The target was synaptotagmin, a protein best known as a calcium sensor for vesicle fusion, represented here by what may be a single domain. The site was a patch formed by two helical stretches and their neighboring loops.

Target sequence: MIKADPYVKIHLMQNGKRLKKKKTTIKKNTLNPYYNESFSFEVPFEQIQKVQVVVTVLDYDKIGKNDAIGKVFVGYNSTGAELRHWSDMLANPRRPIAQWHTLQVEEEVDAMLAVKK

The starting binder was a nanobody: DVQLQESGGGSVQAGGSLTLSCTASGLVFDFAFMGWYRQAPGKERELIATILKNSVPSYKDSVQGRFIITRDNTGDNTKSTVTLQMNRLKPEDTAVYYCNTLDLLSGRDTWGQGTRVTVSS

Here is the predicted structure of the unmutated complex.
């Protein structure tokens, strides 16, 4: 049982609330999935300062709950490379910016996303 | 702590122009939005213009094309000045304008004391 059926969920979030959701196709029976997929989010002007883009990699399981392999977010209250990627994106519209991100444990990321001001 | 110094404002006839200025200190400015909110009597405070770093601003639709926000982070990177050039002013632009910073890392907002702008017909 060393195989997985990974896919990626992307949530646009603000203040702990999911605003939009997108997901990739499921790649079957692989530990090294490649996705060449693009998604766009419309963000109202009033929300641009405090939104977060949350990326969750999951293992699809037809029988039970899908398990999160890992999670990361960019945007409001992120840190390090995640915050740098977000700030660079906002400063350079219409220019693709690529960044490596290290997935973190879902529970830890969820705690960070639930932090109230 | 972040300190804000606002200047500019005043009264002008419709069609005129005004320039607001705001200098922030005490913040690492690469990760902070700066900009303006405004509040007309009896209305909620609304974001009208904001800029992260000194490159591309965002505007509320009602001011897009008339207002220009610029940001200058010159010097030792411990100060940042934003300027709001307000052109083709309309009576509905009458409000108190508040300079604001939002530090994305900490989530902290800092507000200026407000600058009154009056546009007469």
């Amino acid at each position: 049982m060393i195989k997985a059926d990974p896919y990626v969920k992307i949530h646009l979030m603000q203040n702990g609330k999911r605003l939009k959701k997108k997901k990739t196709t499921i790649k079957k029976n692989t530990l090294n999935p490649y996705y060449n997929e693009s998604f766009s989010f419309e963000v109202p002007f009033e929300q641009i300062q405090k939104v977060q883009v949350v990326v969750t990699v999951l293992d699809y399981d037809k029988i039970g709950k899908n398990d999160a392999i890992g999670k990361v977010f960019v945007g409001y209250n992120s840190t390090g490379a995640e915050l740098r990627h977000w700030s660079d994106m906002l400063a350079n519209p219409r220019r693709p910016i690529a960044q490596w991100h290290t997935l973190q444990v879902e529970e830890e990321v969820d705690a960070m996303l639930a932090v109230k001001k | 702590d972040v300190q804000l110094q606002e200047s500019g404002g005043g009264s002008v006839q419709a069609g005129g122009s005004l320039t607001l200025s705001c200098t922030a200190s005490g913040l690492v400015f690469d990760f902070a939005f700066m900009g303006w909110y405004r509040q007309a009597p009896g209305k909620e405070r609304e974001l009208i213009a904001t800029i992260l770093k000194n490159s591309v601003p965002s505007y509320k639709d009602s001011v897009q094309g008339r207002f220009i926000i610029t940001r200058d982070n010159t010097g030792d990177n411990t100060k940042s000045t934003v300027t709001l050039q307000m052109n083709r002013l309309k009576p509905e632009d009458t409000a108190v304008y508040y300079c604001n910073t939002l530090d994305l890392l900490s989530g902290r907002d800092t507000w200026g004391q407000g600058t009154r702008v009056t546009v007469s017909s």

Residues were numbered sequentially along each chain, without an antibody numbering scheme. All structures were computed, and the effect of each substitution was judged from those predictions, with nothing measured in the laboratory.

One target helix presented Phe45 and Glu46, with Gln49 and Lys50 just beyond it, and the other presented Leu83, Ser87, Leu90 and Ala91. The nanobody's framework met the first helix, its CDR1 and CDR2 loops lay against the second, and CDR3 ran along the target loop bearing Tyr76 and Asn77. Each mutant was made from, and compared with, the best design so far, called the incumbent.

The first mutant carried methionine in place of Phe31 and isoleucine in place of Gly107, and was predicted to bind far worse. Phe31 had rested against the target's Leu83 and Ser87, while the backbone of Gly107 had hydrogen-bonded to the target's Tyr76. No reliable complex emerged, and the two substitutions could not be weighed separately.

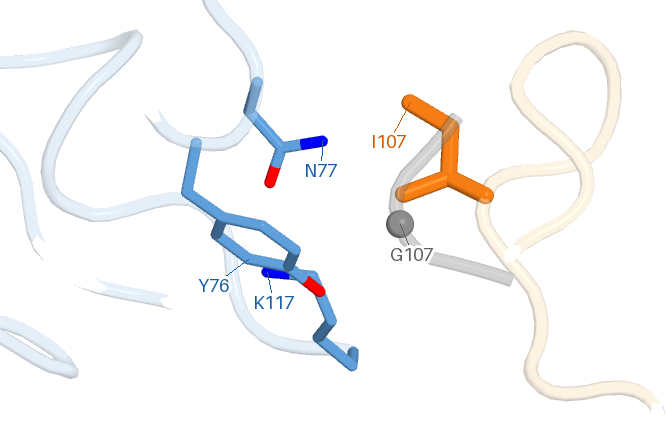
Isoleucine (orange) in place of Gly107 (gray), overlaid on the earlier pose, with the target's Tyr76, Asn77 and Lys117 in blue. In every panel, a dashed line is a polar contact in that particular model; the description keeps to bonds found in a majority of the models.

Lysine in place of Phe31, with glutamate in place of Leu102, was computed to be strongly unfavorable. Both put charges where hydrophobic side chains had covered the target, Phe31 at Leu83 and Ser87, and Leu102 at Gln49, Lys50 and Tyr76. Burying a charge costs it its surrounding water, which may explain why the nanobody found no dependable placement.

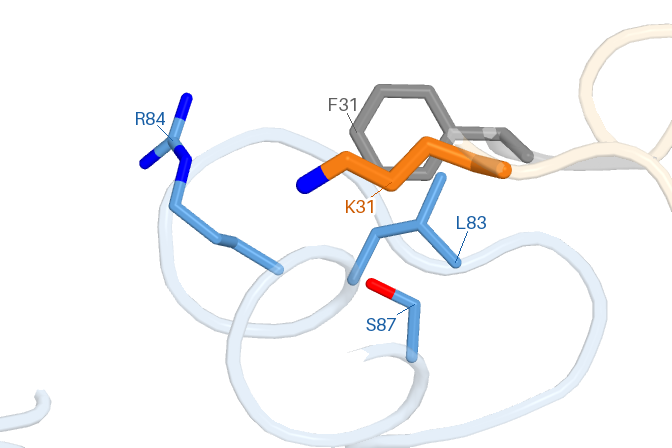
Lysine in place of Phe31, overlaid on the earlier pose beside the target's Leu83, Arg84 and Ser87.

With only glutamine in place of Gly107, the nanobody was predicted to bind far worse. Its position became uncertain, so the fate of the backbone bond to the target's Tyr76 could not be read. Glycine needs little room and adopts backbone angles that strain other residues, and CDR3 may have relied on either property.

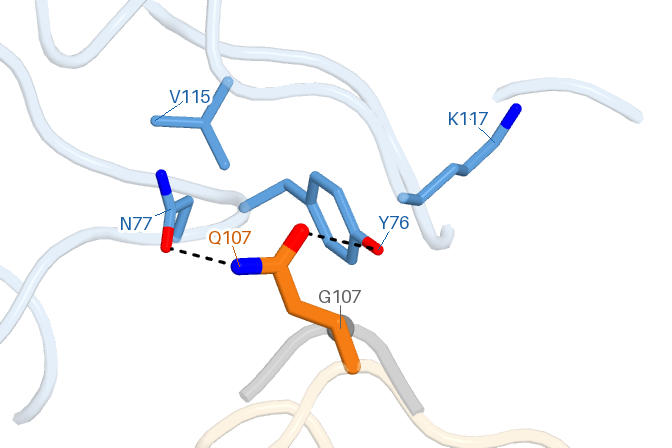
Glutamine in place of Gly107, near the target's Tyr76, Asn77, Val115 and Lys117.

Arginine in place of Ser55, in CDR2, was computed to be unfavorable. It kept serine's contact with the target's Ala91 and added a hydrogen bond to Asn92. Over in CDR3, however, Leu104 came off the target's Tyr76, and Leu105 lost its backbone bond to the target's Asn77. The local gain apparently did not repay those distant losses.

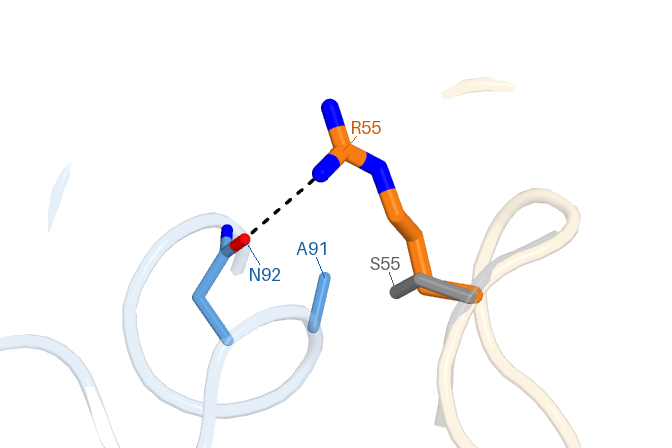
Arginine in place of Ser55, beside the target's Ala91 and Asn92.

A mutant with glycine in place of Lys53 and lysine in place of Gly107 was predicted to bind far worse. It gave up the side chain that had formed a salt bridge with the target's Asp88, and again altered the glycine beside the target's Tyr76. Either could have mattered, and the modelled complex was too uncertain to say which.

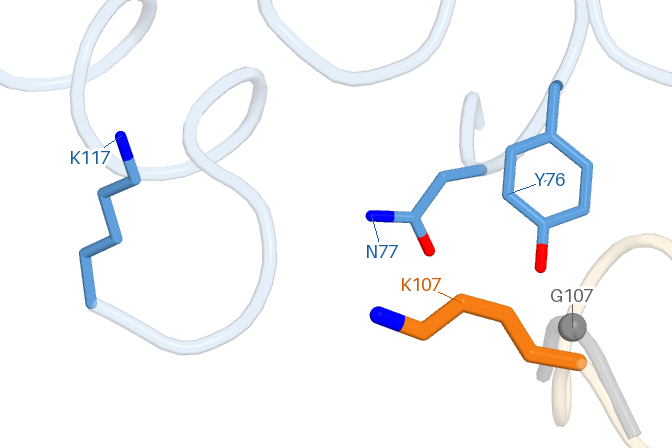
Lysine in place of Gly107, with the target's Tyr76, Asn77 and Lys117.

Arginine in place of Thr50 and tyrosine in place of Leu104 were together computed to be highly unfavorable. Thr50 had hydrogen-bonded to the target's Gln49, and Leu104 had nestled against the target's Tyr76 and Leu83 while pairing backbones with Asn77. Both replacements were bulkier, so crowding was plausible, though no trustworthy structure showed it.

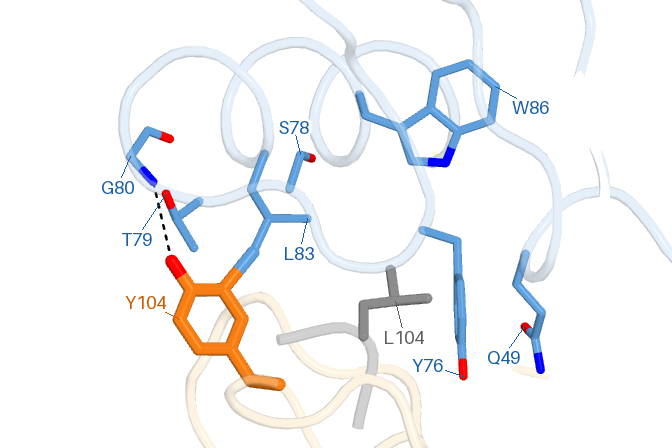
Tyrosine in place of Leu104, among target residues including Gln49, Tyr76, Leu83 and Trp86.

Next came arginine in place of Leu52 with isoleucine in place of Leu105, a mutant predicted to bind far worse. Leu52 had lain on the target's Ser87 and Leu90, and Leu105 on its Thr79 and Leu83. No clear binding mode remained. A charge on the helix face could have been responsible, as could branching next to the CDR3 backbone.

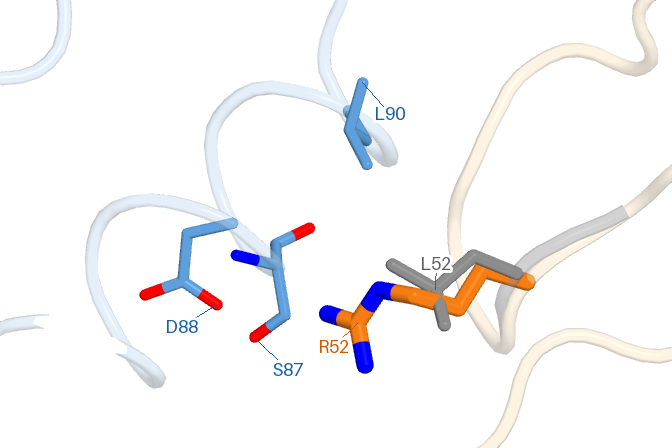
Arginine in place of Leu52, overlaid on the earlier pose with the target's Ser87, Asp88 and Leu90.

Alanine in place of Asn54, with tyrosine in place of Ser58, was predicted to bind better, and this mutant became the incumbent. Position 54 had no consistent target contact before or after. Tyr58 touched the target's Phe45 as serine had, but also reached the backbone of Leu90 with a hydrogen bond, while the binder's Thr50 settled against the target's Gln49. Tyrosine's longer reach offered an explanation, although neither substitution was tested alone.

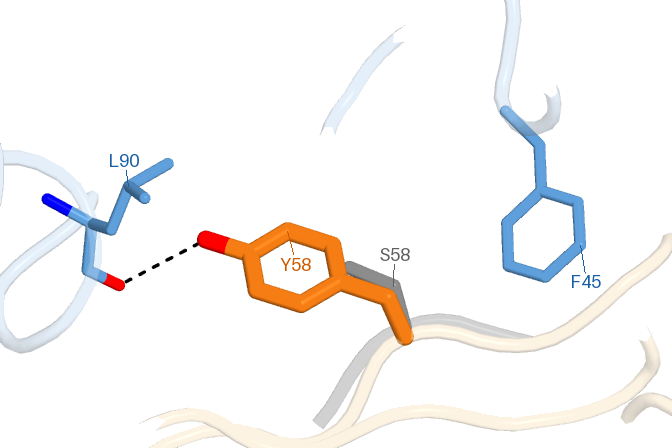
Tyrosine in place of Ser58, with the target's Phe45 and Leu90.

Phenylalanine in place of Leu52 was computed to be favorable and was carried forward. The ring met the same target residues as leucine, Ser87 and Leu90, and the binder's Tyr58 lost its new hydrogen bond, so the contacts alone did not explain the gain. A broad, flat side chain may simply have covered the helix more snugly.

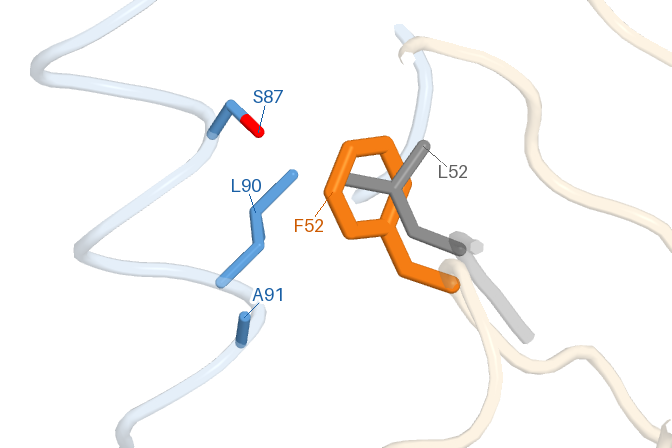
Phenylalanine in place of Leu52, beside the target's Ser87, Leu90 and Ala91.

Tyrosine in place of Phe52 and alanine in place of Pro57 gave a mutant that was predicted to bind better and took over as incumbent. Tyr52 preserved the ring's contacts, extended them to the target's Ala91 and hydrogen-bonded to Ser87, a sensible match for a surface both greasy and polar. Neither residue at position 57 steadily touched the target, but Tyr58 now reached the target's Ile48. Removing the proline may have let its neighbor shift, so the credit belonged to the pair.

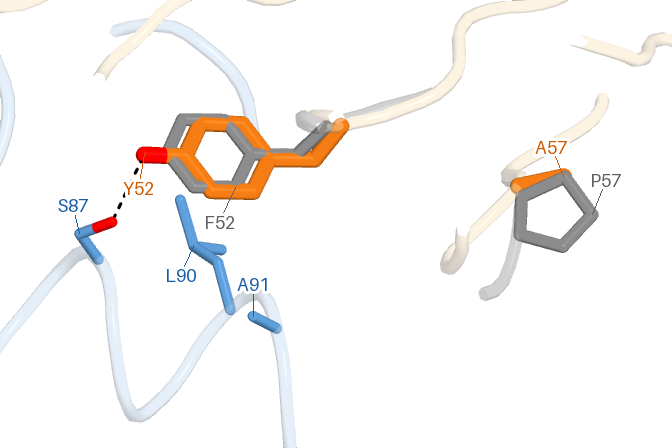
Tyrosine in place of Phe52 and alanine in place of Pro57, with the target's Ser87, Leu90 and Ala91.

Proline in place of Phe33, combined with aspartate in place of Tyr52, was computed to be strongly unfavorable. Phe33 had spanned the target's Gln49 and Leu90, so the mutant withdrew both of the rings flanking that leucine. The resulting complex was unreliable, perhaps from lost packing, perhaps also from proline distorting CDR1.

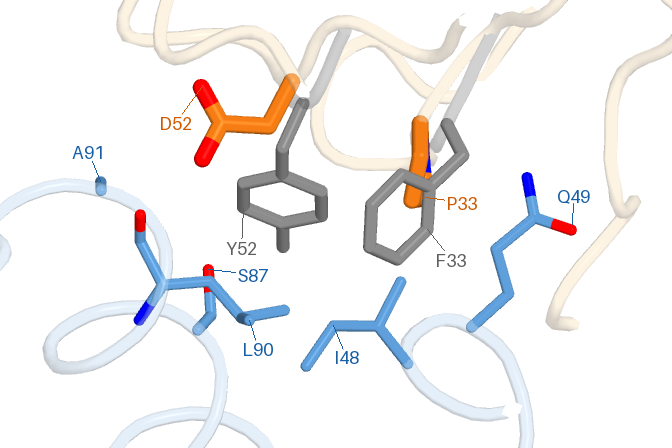
Aspartate in place of Tyr52 and proline in place of Phe33, overlaid on the earlier pose near the target's Gln49, Ser87 and Leu90.

Histidine in place of Tyr52, on its own, was predicted to bind far worse. Where tyrosine had engaged the target's Ser87, Leu90 and Ala91, histidine supported no convincing arrangement. Its ring is smaller and more polar, and since even leucine had served here, hydrophobic surface seemed to matter more than aromaticity itself.

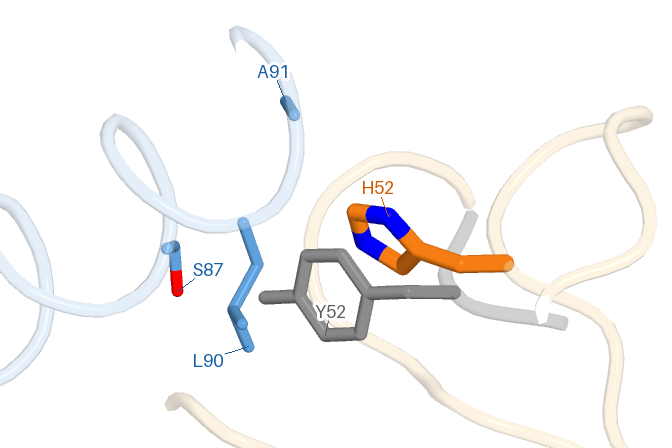
Histidine in place of Tyr52, near the target's Ser87, Leu90 and Ala91.

With aspartate in place of both Ser55 and Tyr58, predicted binding was about the same, and the incumbent stayed. Ser55 had only grazed the target's Ala91, and Asp55 made no lasting contact. Asp58 kept the target's Phe45 but let go of Ile48. The binder's Tyr37 and Thr50 lost their hydrogen bonds to the target's Gln49, with Thr50 leaning on Phe45 instead. Why these losses cost so little was unclear.

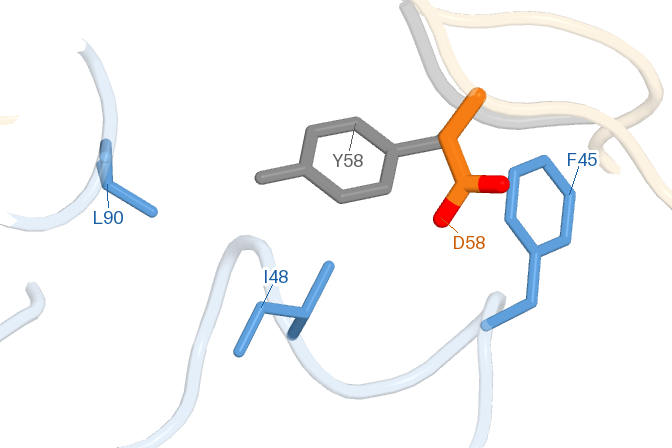
Aspartate in place of Tyr58, with the target's Phe45, Ile48 and Leu90.

Phenylalanine in place of Tyr52, along with arginine in place of Gly107, was computed to be unfavorable. Phe52 retained the packing but lacked the hydrogen bond to the target's Ser87, although Tyr58 regained its bond to the target's Leu90. Arg107 traded glycine's bond to the target's Tyr76 for bonds to Asn77, while the binder's Leu104 and Leu105 lost their backbone bonds to that asparagine. Arginine seemed to displace the loop's existing grip, but both substitutions could have contributed.

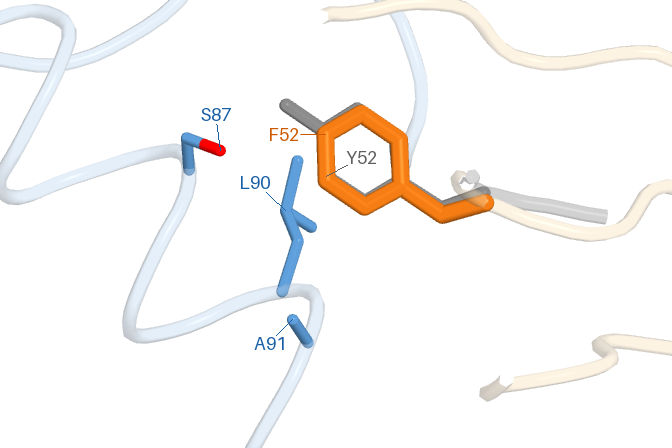
Phenylalanine in place of Tyr52, beside the target's Ser87, Leu90 and Ala91.

Arginine in place of Tyr59 and tyrosine in place of Leu104 produced a mutant predicted to bind far worse. Tyr59 had only skimmed the target's Phe45, whereas Leu104 had sat against its Tyr76 and Leu83. The complex could not be placed with any certainty. Both mutants carrying Tyr104 had now fared this way, hinting at too little room for the ring, though it was never tried alone.

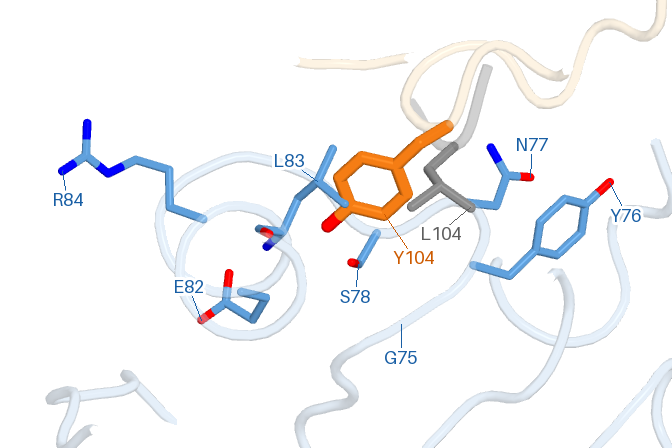
Tyrosine in place of Leu104, overlaid on the earlier pose among the target's Tyr76, Asn77 and Leu83.

The mutant with phenylalanine in place of Ser55 and threonine in place of Gly107 was predicted to bind worse. Phe55, like serine, merely brushed the target's Ala91. Thr107 looked well connected, touching the target's Tyr76 and Asn77 and bonding through its backbone to Tyr76 and Lys117. Yet the binder's Leu104 and Leu105 again lost their backbone bonds to Asn77, and Leu104 its contact with Tyr76. The repetition suggested that a side chain at 107 pushed the preceding residues out of position.

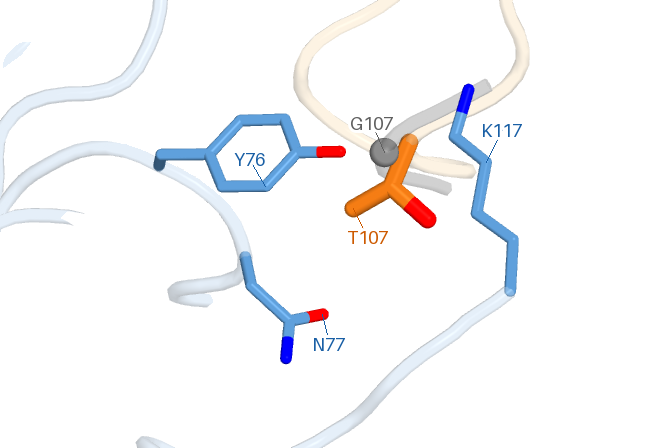
Threonine in place of Gly107, with the target's Tyr76, Asn77 and Lys117.

Proline in place of Lys53, with tyrosine in place of Gly107, was computed to be strongly unfavorable. In the incumbent, Lys53 had made only a glancing contact with the target's Ser87, while Gly107 still bonded to Tyr76. No well-defined complex formed in the prediction. Proline could have bent CDR2 next to the binder's Tyr52, or the new ring could have crowded CDR3.

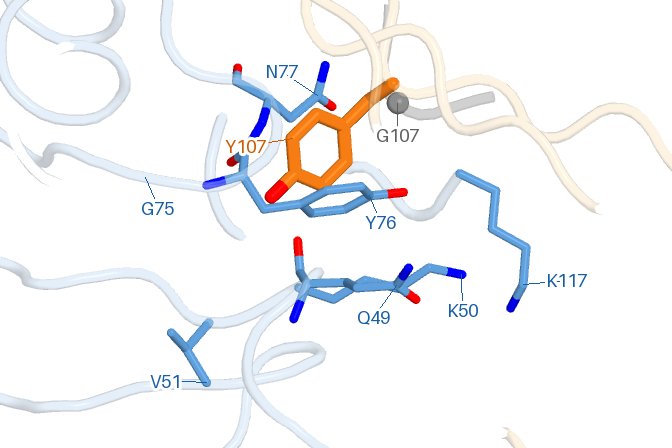
Tyrosine in place of Gly107, overlaid on the earlier pose near the target's Lys50, Tyr76, Asn77 and Lys117.

With histidine in place of Phe33 and valine in place of Tyr52, the nanobody was predicted to bind far worse. Both of the old rings had covered the target's Leu90, and both replacements were smaller. The new contacts were too uncertain to read, but valine, though hydrophobic, may have lacked the reach, and histidine may have been too polar.

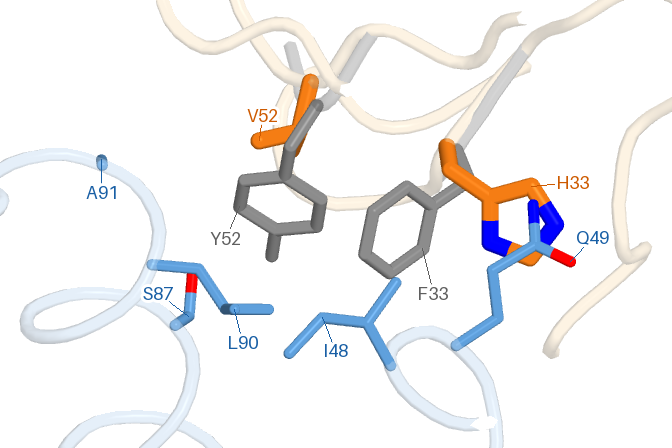
Valine in place of Tyr52 and histidine in place of Phe33, overlaid on the earlier pose with the target's Gln49, Ser87 and Leu90.

Tryptophan in place of Leu102 and aspartate in place of Gly107 were computed to be highly unfavorable. Leu102 had fitted among the target's Gln49, Lys50 and Tyr76, and Gly107 had bonded to that same tyrosine. No credible arrangement survived, possibly because either larger residue lifted CDR3 away from the target loop.

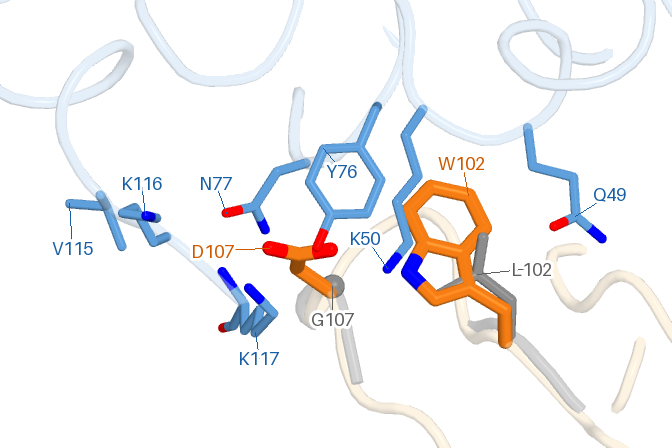
Tryptophan in place of Leu102 and aspartate in place of Gly107, overlaid on the earlier pose with the target's Gln49, Lys50, Tyr76 and Asn77.

The best design overall carried tyrosine in place of Leu52, alanine in place of Asn54, alanine in place of Pro57 and tyrosine in place of Ser58, all in CDR2. It was predicted to bind far better than the starting nanobody, with a confidently modelled interface.

Final sequence: DVQLQESGGGSVQAGGSLTLSCTASGLVFDFAFMGWYRQAPGKERELIATIYKASVAYYKDSVQGRFIITRDNTGDNTKSTVTLQMNRLKPEDTAVYYCNTLDLLSGRDTWGQGTRVTVSS

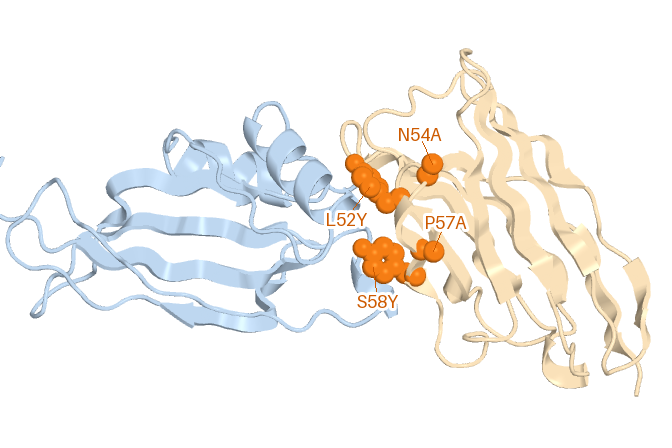
The whole final complex, with the target in pale blue, the binder in pale orange and the side chains that differ from the start as orange spheres.

The predictions favored a binder that covered the target's helix from Leu83 to Ala91 with large hydrophobic side chains, here Phe31, Phe33 and Tyr52. At position 52, phenylalanine improved on leucine, and tyrosine, which also bonded to the target's Ser87, did better still alongside Ala57. Around the target's Phe45 and Gln49, the best design used Leu47 and Tyr58 for packing and Tyr37 and Thr50 for hydrogen bonds, although position 58 tolerated aspartate in company with Asp55. The binder's Lys60 and Asp109 supplied charges opposite the target's Glu46 and Lys50.

In CDR3, the predictions favored the original leucines at 102, 104 and 105 and glycine at 107, with the loop's backbone bonded to the target's Tyr76 and Asn77. They went against histidine at 52 and glutamine at 107, each tried alone. On the weaker evidence of paired substitutions, they also went against every other side chain tried at 107, small or charged residues on the hydrophobic helix face, and bulky rings at 102 or 104. New hydrogen bonds at 55 or 107 brought no predicted gain when CDR3 lost backbone bonds to the target's Asn77.